# Fitting a minibinder to a bacterial leucine-binding domain

How do you cover exposed hydrophobic side chains while satisfying the polar backbone between them? That is the problem at this site on a bacterial leucine-binding protein domain-containing protein, approached here by a 76-residue minibinder with two helices and three strands. Every structure and binding verdict below is computed, not measured.

Target: MTSDPTLVTKQFFDSGYDVVISGIDTTEVLVVAGQQRKAGKSVWAVPYDFKEACSEAPGACLGVPYFNWLPGYKQFITAAKEGKWKKQFVWLGPDWKNINNPETSAIGFLEGRALGETQKKALAAFRKGLAEGSINLFTGPLNFQDGSLFLKIGTTATDEQIWYLPQLLAGMEGASK

Starting binder: RSSLSSESREARQLLAAQLIRLRRRGDFIPAVRRDGDVRIRTEGGREIRMRAASILDVLDAFLAFFLEWARRFRSS

Here is the predicted structure of the unmutated complex.
């Protein structure tokens, strides 16, 4: 049974949470945040997947991560035209030179009106670290919730390890399954 | 307060890694308080809890998660 995004978001704000982030392809989380702000609460939201989503409640929107399907579409069409149409490995990531380029970047992030200058600078620095490789969040030491070793110190997870992560990591509480 | 403190780095690591796993298993709704309490409502009404140093840690983690999610188009 899928939880109602509107209800869940209202419950979080009523419980004193300041920011709710949508992991669902909907703008309802942002709409609720906008309503709460009209009622006088200092709350914010991050919508998901849709580039223009912040327009639903600009004063509540911290930013929006979004997909851009054009680069993948172009790659597929080009392969078909050149007779190279076959099963192949396709990695569609951001254009690190300009993550919001509609012609070249498969993933972007637009800053929202509610995002302060200090936060903008911090997010930009973090993004630059990811792009340059100086920040890698999937580096040990990391343990699983049950105490067993996931990554030893000095090692970096492979894409397969990250993708198929079998349980929660130590520091999180809740059911892994 | 340092944005790169060990507590901040760990929170970003934990959240980013788990958001990929959670997305594969279904919809989720994370929430964060300014005191660093993080809750993630998942399928079936279950909750996962953790600590972050700041709201910024959660935003950073979500951005990193999104970048790793796009890499799922790797096939064969």
């Amino acid at each position: 049974m899928t939880s109602d995004p509107t209800l869940v978001t209202k419950q979080f704000f009523d419980s004193g949470y300041d920011v709710v982030i949508s992991g669902i392809d909907t703008t309802e989380v942002l709409v609720v945040a906008g309503q709460q702000r009209k009622a006088g609460k200092s709350v914010w939201a991050v919508p998901y997947d849709f580039k223009e989503a912040c327009s639903e409640a600009p004063g509540a929107c911290l930013g929006v991560p979004y997909f851009n399907w054009l680069p993948g579409y172009k790659q597929f069409i080009t392969a078909a035209k050149e007779g190279k149409w076959k099963k192949q490995f396709v990695w569609l990531g951001p254009d690190w030179k300009n993550i919001n380029n509609p012609e070249t970047s498969a993933i972007g992030f637009l800053e929202g009106r509610a995002l302060g200058e200090t936060q903008k600078k911090a997010l930009a620095a973090f993004r630059k670290g990811l792009a340059e490789g100086s920040i890698n969040l999937f580096t040990g030491p990391l343990n699983f919730q049950d105490g067993s070793l996931f990554l030893k110190i000095g090692t970096t997870a492979t894409d397969e390890q990250i993708w198929y992560l079998p349980q929660l990591l130590a520091g999180m509480e809740g059911a892994s399954k | 307060r340092s944005s790169l403190s060990s507590e901040s780095r760990e929170a970003r690591q934990l959240l980013a890694a788990q958001l990929i796993r959670l997305r594969r298993r279904g919809d989720f709704i994370p929430a964060v308080r300014r005191d660093g309490d993080v809750r993630i409502r998942t399928e079936g009404g279950r909750e996962i809890r953790m600590r972050a140093a700041s709201i910024l840690d959660v935003l950073d983690a979500f951005l990193a998660f999104f970048l790793e999610w796009a890499r799922r188009f790797r096939s064969s």

Each variant is compared with the parent, the best design so far. Mutated residues are the binder's, and the partners they touch are the target's.

## Strands and the first helix

In R41I/I48N/R72Q, the original Arg41 contacts Val8, Phe12 and Gln11, Ile48 covers Leu168 and Met172, and Arg72 grazes Trp163. With these mutations, the complex is predicted to be about as stable as before. Ile41 loses the Gln11 hydrogen bond while Asn48 gains backbone bonds to Glu173 and Ala175, possibly an even trade.

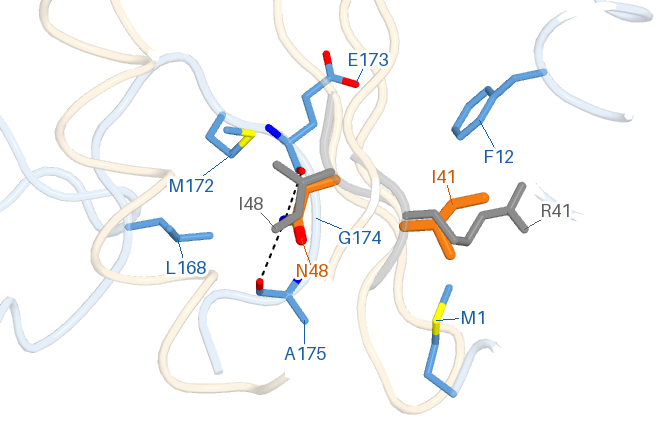
I48N and R41I near target Phe12, Met172 and Glu173, with old side chains gray, new ones orange and target residues blue. In every panel, a dashed line is a polar contact in that particular model; the text counts only contacts that most of the models share.

Q13E/A17K/F28Y changes Gln13, which hydrogen-bonds to the Leu137 and Thr139 backbone, Ala17 against Phe138, and Phe28 beside Gly23. The predicted takeaway: binding deteriorates. Glu13 loses both bonds, and Lys17 reaches among Phe138, Leu142 and Leu169. Placing charges on this hydrophobic patch may be costly.

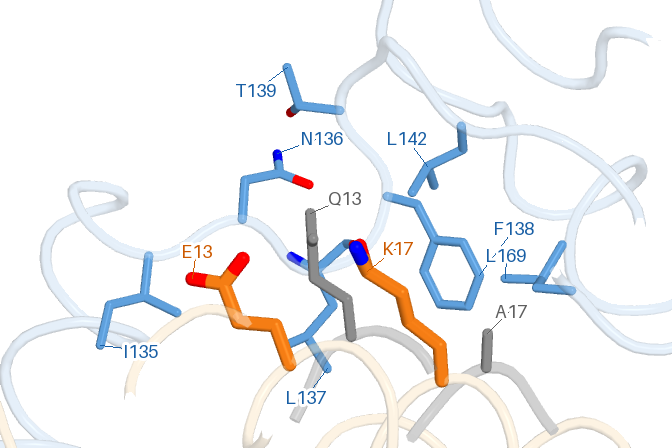
A17K and Q13E near target Leu137, Phe138 and Thr139.

Q13R/R23K/R25K replaces Gln13 again, plus Arg23, bonded to the Gly23 backbone, and Arg25, which brushes Lys177. The change is modelled as neutral. Arg13 keeps the Thr139 bond and Lys23 the Gly23 bond, so long hydrogen-bond donors seem interchangeable here.

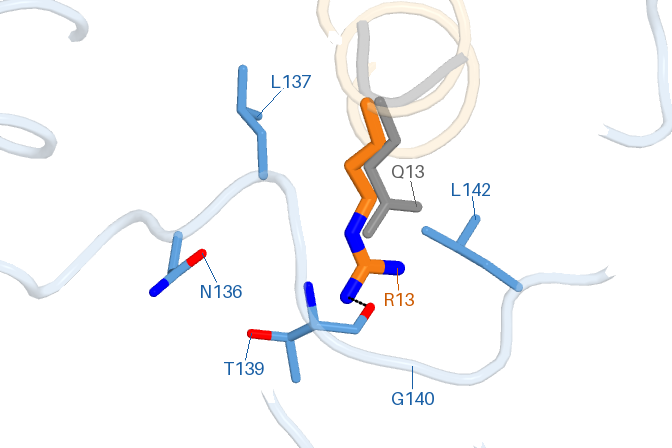
Q13R near target Leu137 and Thr139.

Q13Y/D27Y/E43S alters that same glutamine, Asp27 against Ile24, and Glu43 near the target's N-terminus. No net effect on binding is predicted. Tyr13 spreads over Leu137, Phe138, Leu142 and Leu169, perhaps replacing the lost hydrogen bonds with packing.

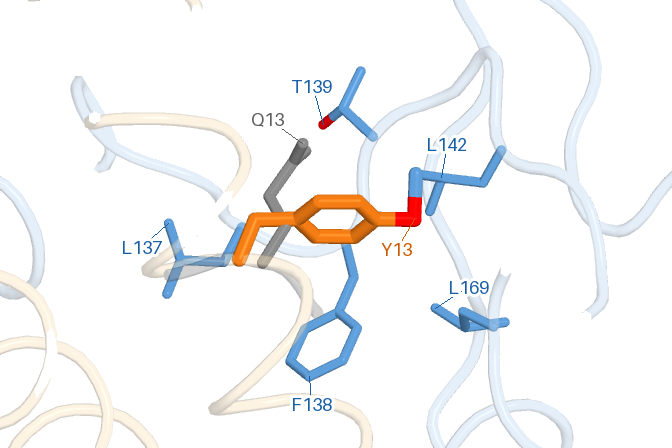
Q13Y near target Leu137, Phe138 and Leu142.

## The paired strand and its surroundings

In A31V/R72S/S76V, Ala31 starts against Phe12 and Tyr17, while Arg72 and Ser76 hardly reach the target. The complex is expected to be less stable. Val31 adds Val20, but binder Ile29 loses Pro5 and Ile24, suggesting that the extra bulk shifts the strand.

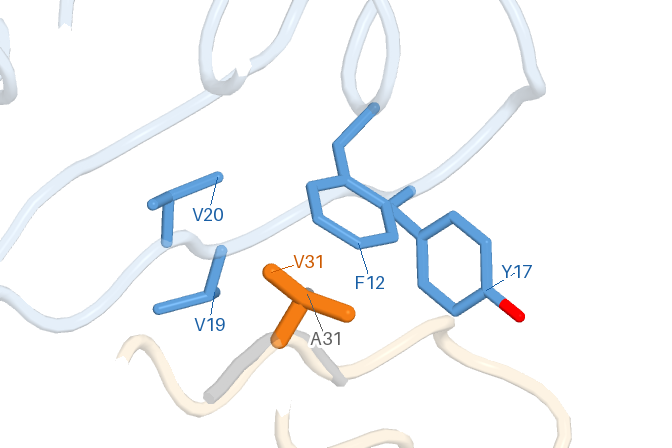
A31V near target Phe12, Tyr17 and Val20.

A17S/I29V/W69R changes Ala17 on Phe138, Ile29 on Pro5, Val8 and Ile24, and Trp69 on Phe67 and Trp163. In the model, binding holds steady. Ser17 and Val29 retain similar packing, and Arg69 forms a salt bridge with Asp159 that may offset the missing ring.

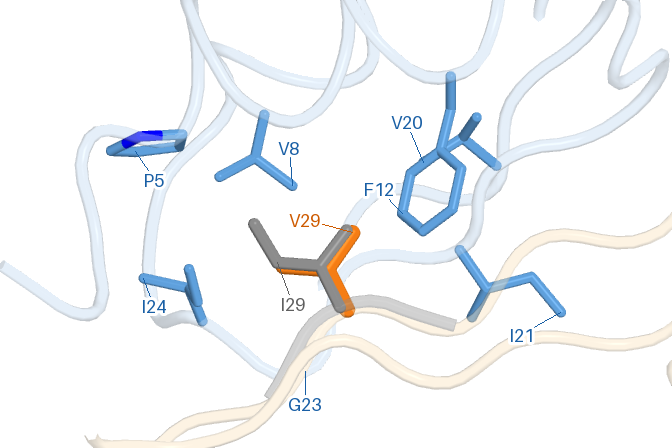
I29V near target Val8, Phe12 and Ile24.

R34I/M50S replaces Arg34, salt-bridged to Asp18, and Met50, which rests on Met172. This is predicted to hurt binding badly. Ile34 keeps only a backbone bond to Asp18, and Ser50 has no lasting contact. Either loss could matter, as could poorer packing within the binder.

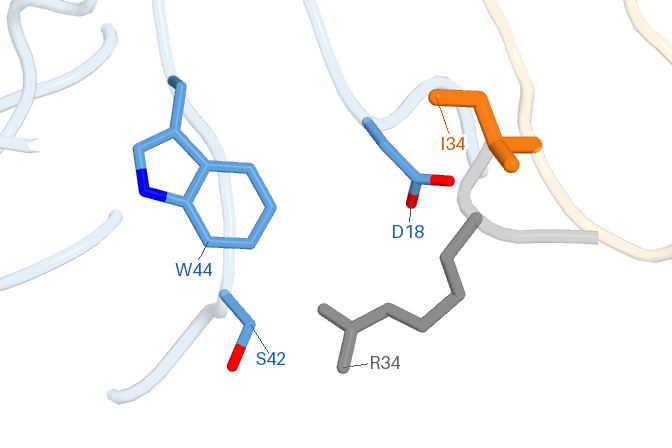
R34I near target Asp18 and Trp44.

R33I/S75A changes Arg33, lying along Gly16 and Tyr17, and Ser75, loosely near Gln88. A large impairment is predicted. Ala75 gains a backbone bond to Gln88, but Ile33 scarcely reaches Tyr17, and binder Asp37 stops packing there too. Uncovering that ring may be the cost.

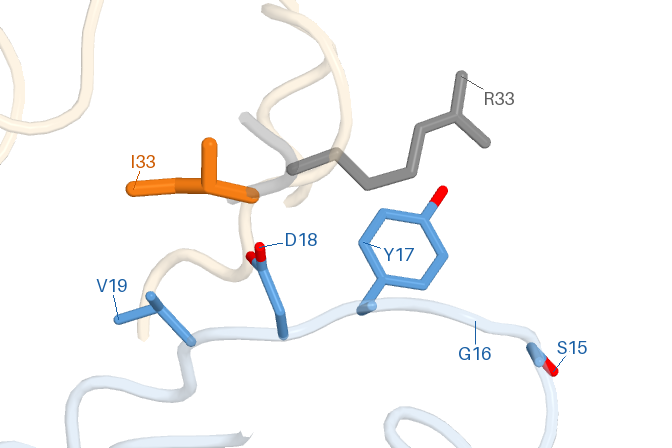
R33I near target Gly16, Tyr17 and Asp18.

## Helix faces and strand contacts

In L59I/R74Y, Leu59 originally touches Leu62 and Arg74 skims Trp91. The modelled complex is about as stable as before. Ile59 switches to Leu123 and Tyr74 stays peripheral, so probably little burial changes.

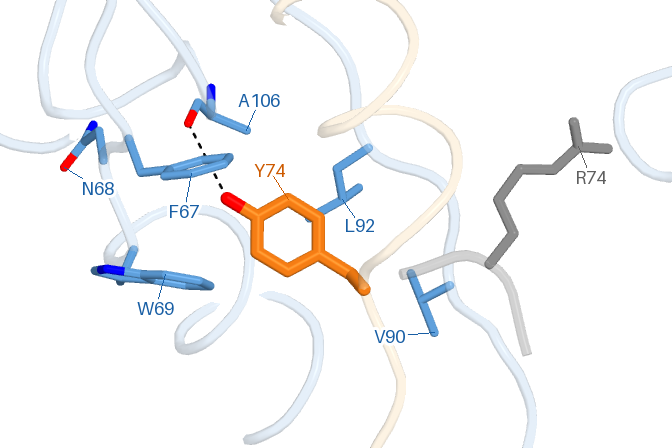
R74Y near target Val90 and Leu92, with the old binder overlaid on the new pose.

R21H/R72W/S75N replaces Arg21, bonded to the Leu165, Pro166 and Ser176 backbone, and the loosely engaged Arg72 and Ser75. Predicted binding holds steady. His21 still bonds to Leu165 and Ser176, apparently an adequate substitute, while Trp72 settles on Trp163 without evident benefit.

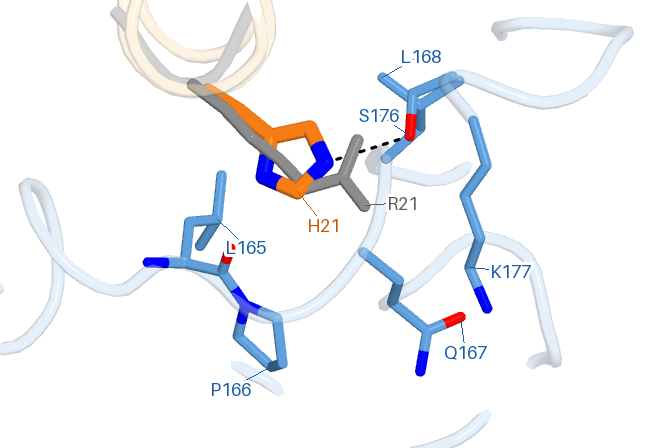
R21H near target Leu165, Pro166 and Ser176.

Q18L/A31V/R39F changes Gln18, bonded to the Gln167 backbone, and Ala31 and Arg39, both against Phe12 and Tyr17. The combination is expected to hurt binding severely. Leu18 and Phe39 lose their hydrogen bonds, and Val31 now pairs with Ile21, suggesting a slipped strand. Both A31V variants fare worse, though neither isolates it.

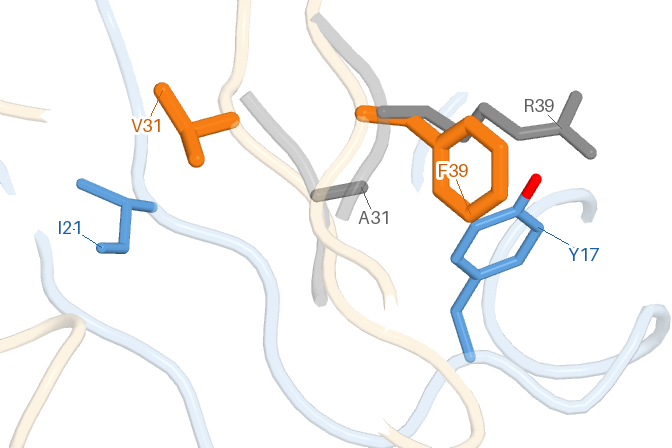
A31V and R39F near target Tyr17 and Ile21, with the old binder overlaid on the new pose.

L14M/R33W/R49H alters Leu14 on Leu169 through Gly171, Arg33 on Gly16 and Tyr17, and Arg49, salt-bridged to Glu173. Impairment is predicted. The bridge disappears, Trp33 takes up pairing with Asp18 and Val19, and binder Phe28 loses its Gly23 backbone bond. Strand slippage is again a plausible cause.

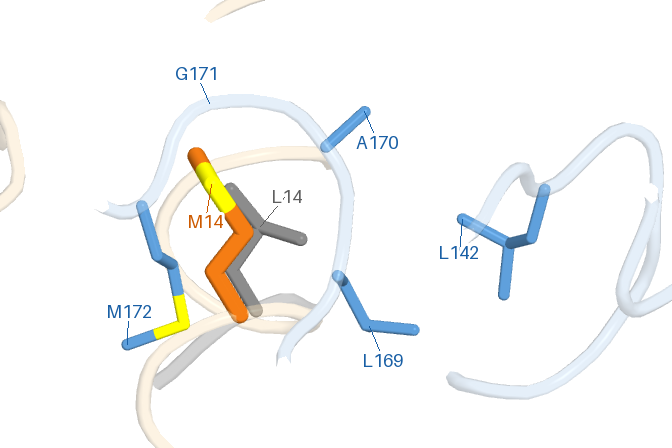
L14M near target Leu169, Gly171 and Met172.

R23A/V32I replaces Arg23, bonded to Gly23, and Val32, paired with Asp18 and Val19. Predicted stability stays about the same. Ile32 preserves the pairing while Ala23 loses contact, so that arginine's bond looks dispensable.

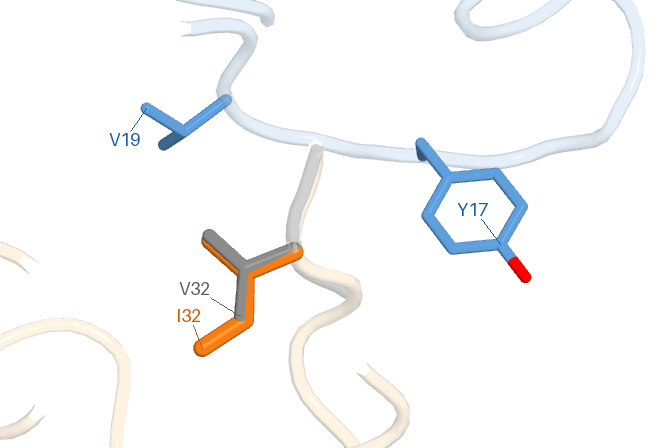
V32I near target Tyr17 and Val19.

I48F/D60F/F66S changes Ile48 on Leu168 and Met172, Asp60 on Phe126, and Phe66, nestled among Tyr48, Phe67 and Ile107. The computed takeaway is that binding holds steady. Ser66 retains only Pro65, but Phe48 and Phe60 both broaden their packing, which may compensate.

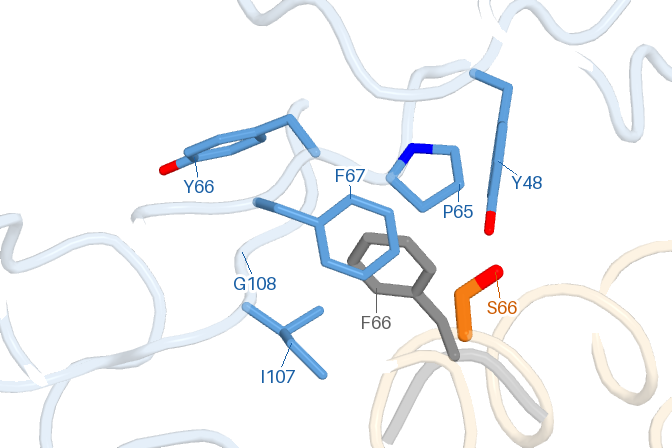
F66S near target Tyr48, Pro65 and Phe67.

E47Q/R74L swaps two fringe residues, Glu47 near Glu173 and Arg74 near Trp91. The change is predicted to be neutral. Both replacements also make only glancing contact, the likely explanation.

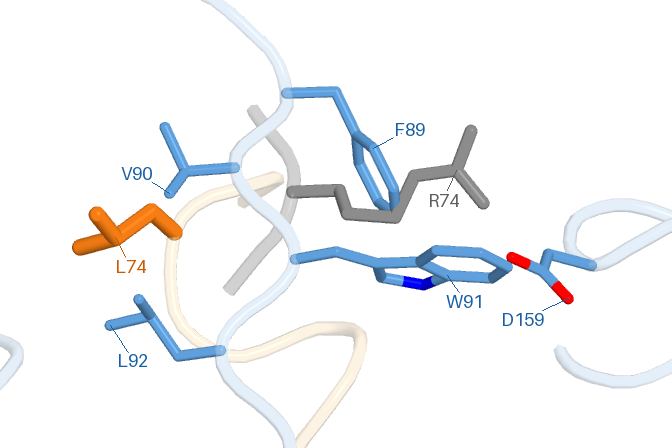
R74L near target Val90 and Trp91.

## The strand edge and the Phe138 patch

I29L/P30I replaces Ile29, on Pro5, Val8 and Ile24, and Pro30, paired with Ile21. Enhanced binding is predicted, and this variant becomes the parent. Leu29 trades Pro5 for Ser22, and Ile30 keeps the same partner. The contacts explain little, but isoleucine suits a strand better than proline, which lacks a backbone NH.

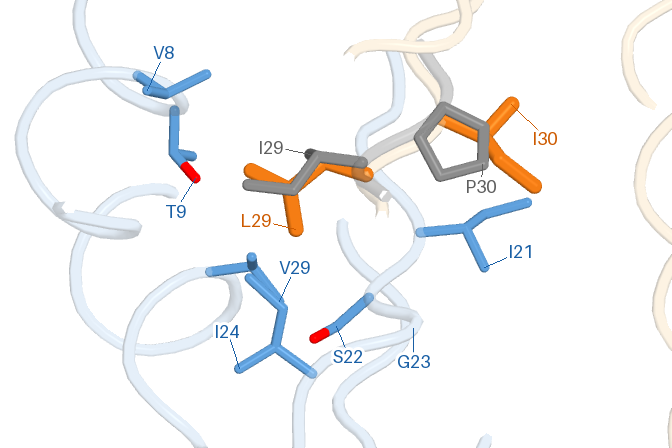
I29L and P30I near target Val8, Ile21 and Ile24.

On that parent, A17I/Q18E/A70R changes Ala17 on Phe138, Gln18 on Leu168 and Met172, and Ala70, now without a steady partner. The complex is predicted to be more stable, so these carry forward too. Ile17 spans Phe138 and Leu169, Glu18 keeps the same neighbours, and Arg70 lies against the target's Phe67, Trp69 and Ile107. Added packing probably helps, though no single mutation can claim the credit.

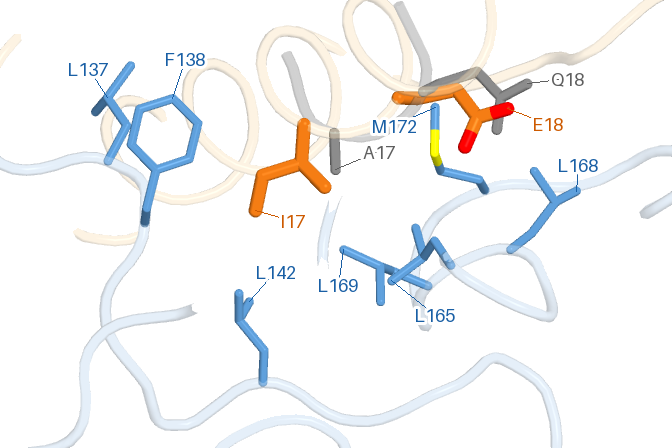
A17I and Q18E near target Phe138, Leu169 and Met172.

E10R/R34L replaces Glu10, barely reaching Ala170, and Arg34, salt-bridged to Asp18. Modelled binding holds steady, so the parent stays. Arg10 remains peripheral, while Leu34 loses the bridge but keeps the backbone bond and packing. The earlier R34I/M50S drop therefore more likely reflects losing Met50 or introducing a beta-branched residue at 34.

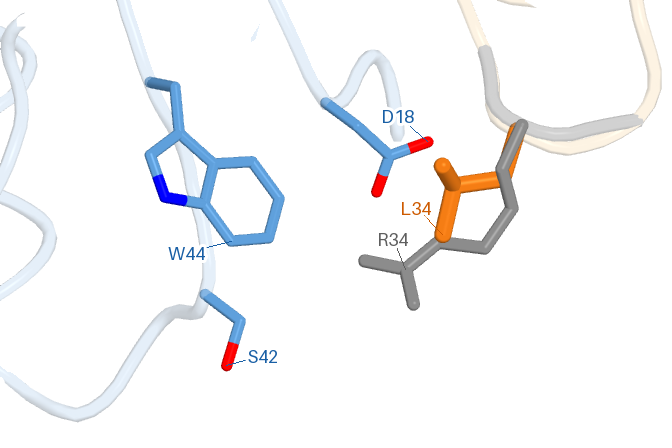
R34L near target Asp18 and Trp44.

## What this target wants

The best design carries A17I/Q18E/I29L/P30I/A70R and is predicted to bind far better than the start.

Final binder: RSSLSSESREARQLLAIELIRLRRRGDFLIAVRRDGDVRIRTEGGREIRMRAASILDVLDAFLAFFLEWRRRFRSS

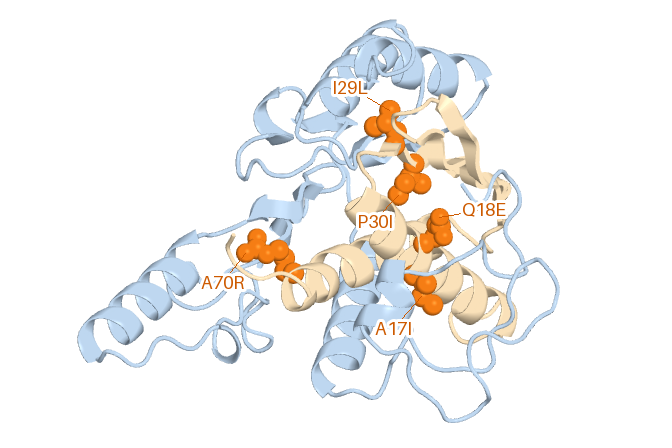
The final complex, with the target pale blue, the binder pale orange and side chains that differ from the start as orange spheres.

The predictions favor an undisturbed pairing between binder positions 28–32 and target residues 18–23. That goes with leucine at 29, a strand-friendly isoleucine at 30, a small alanine at 31, and arginines at 33 and 39 covering target Tyr17.

They also favor hydrophobic side chains at binder 17 for target Phe138 and Leu169, and at 50 for Met172, with a polar residue at 18 and a hydrogen-bond donor at 21. On the second helix, Phe66 and Arg70 cover target Phe67 and Ile107, although Phe66 appears replaceable when packing grows elsewhere. Binder positions 23, 47 and 74 look tolerant, and the salt bridge to target Asp18 seems optional.

The changes to avoid are extra bulk at binder 31, replacing Arg33, shrinking Met50, and putting Glu13 and Lys17 together on the hydrophobic patch. Each comes from a variant with several mutations, so these warnings remain inferences.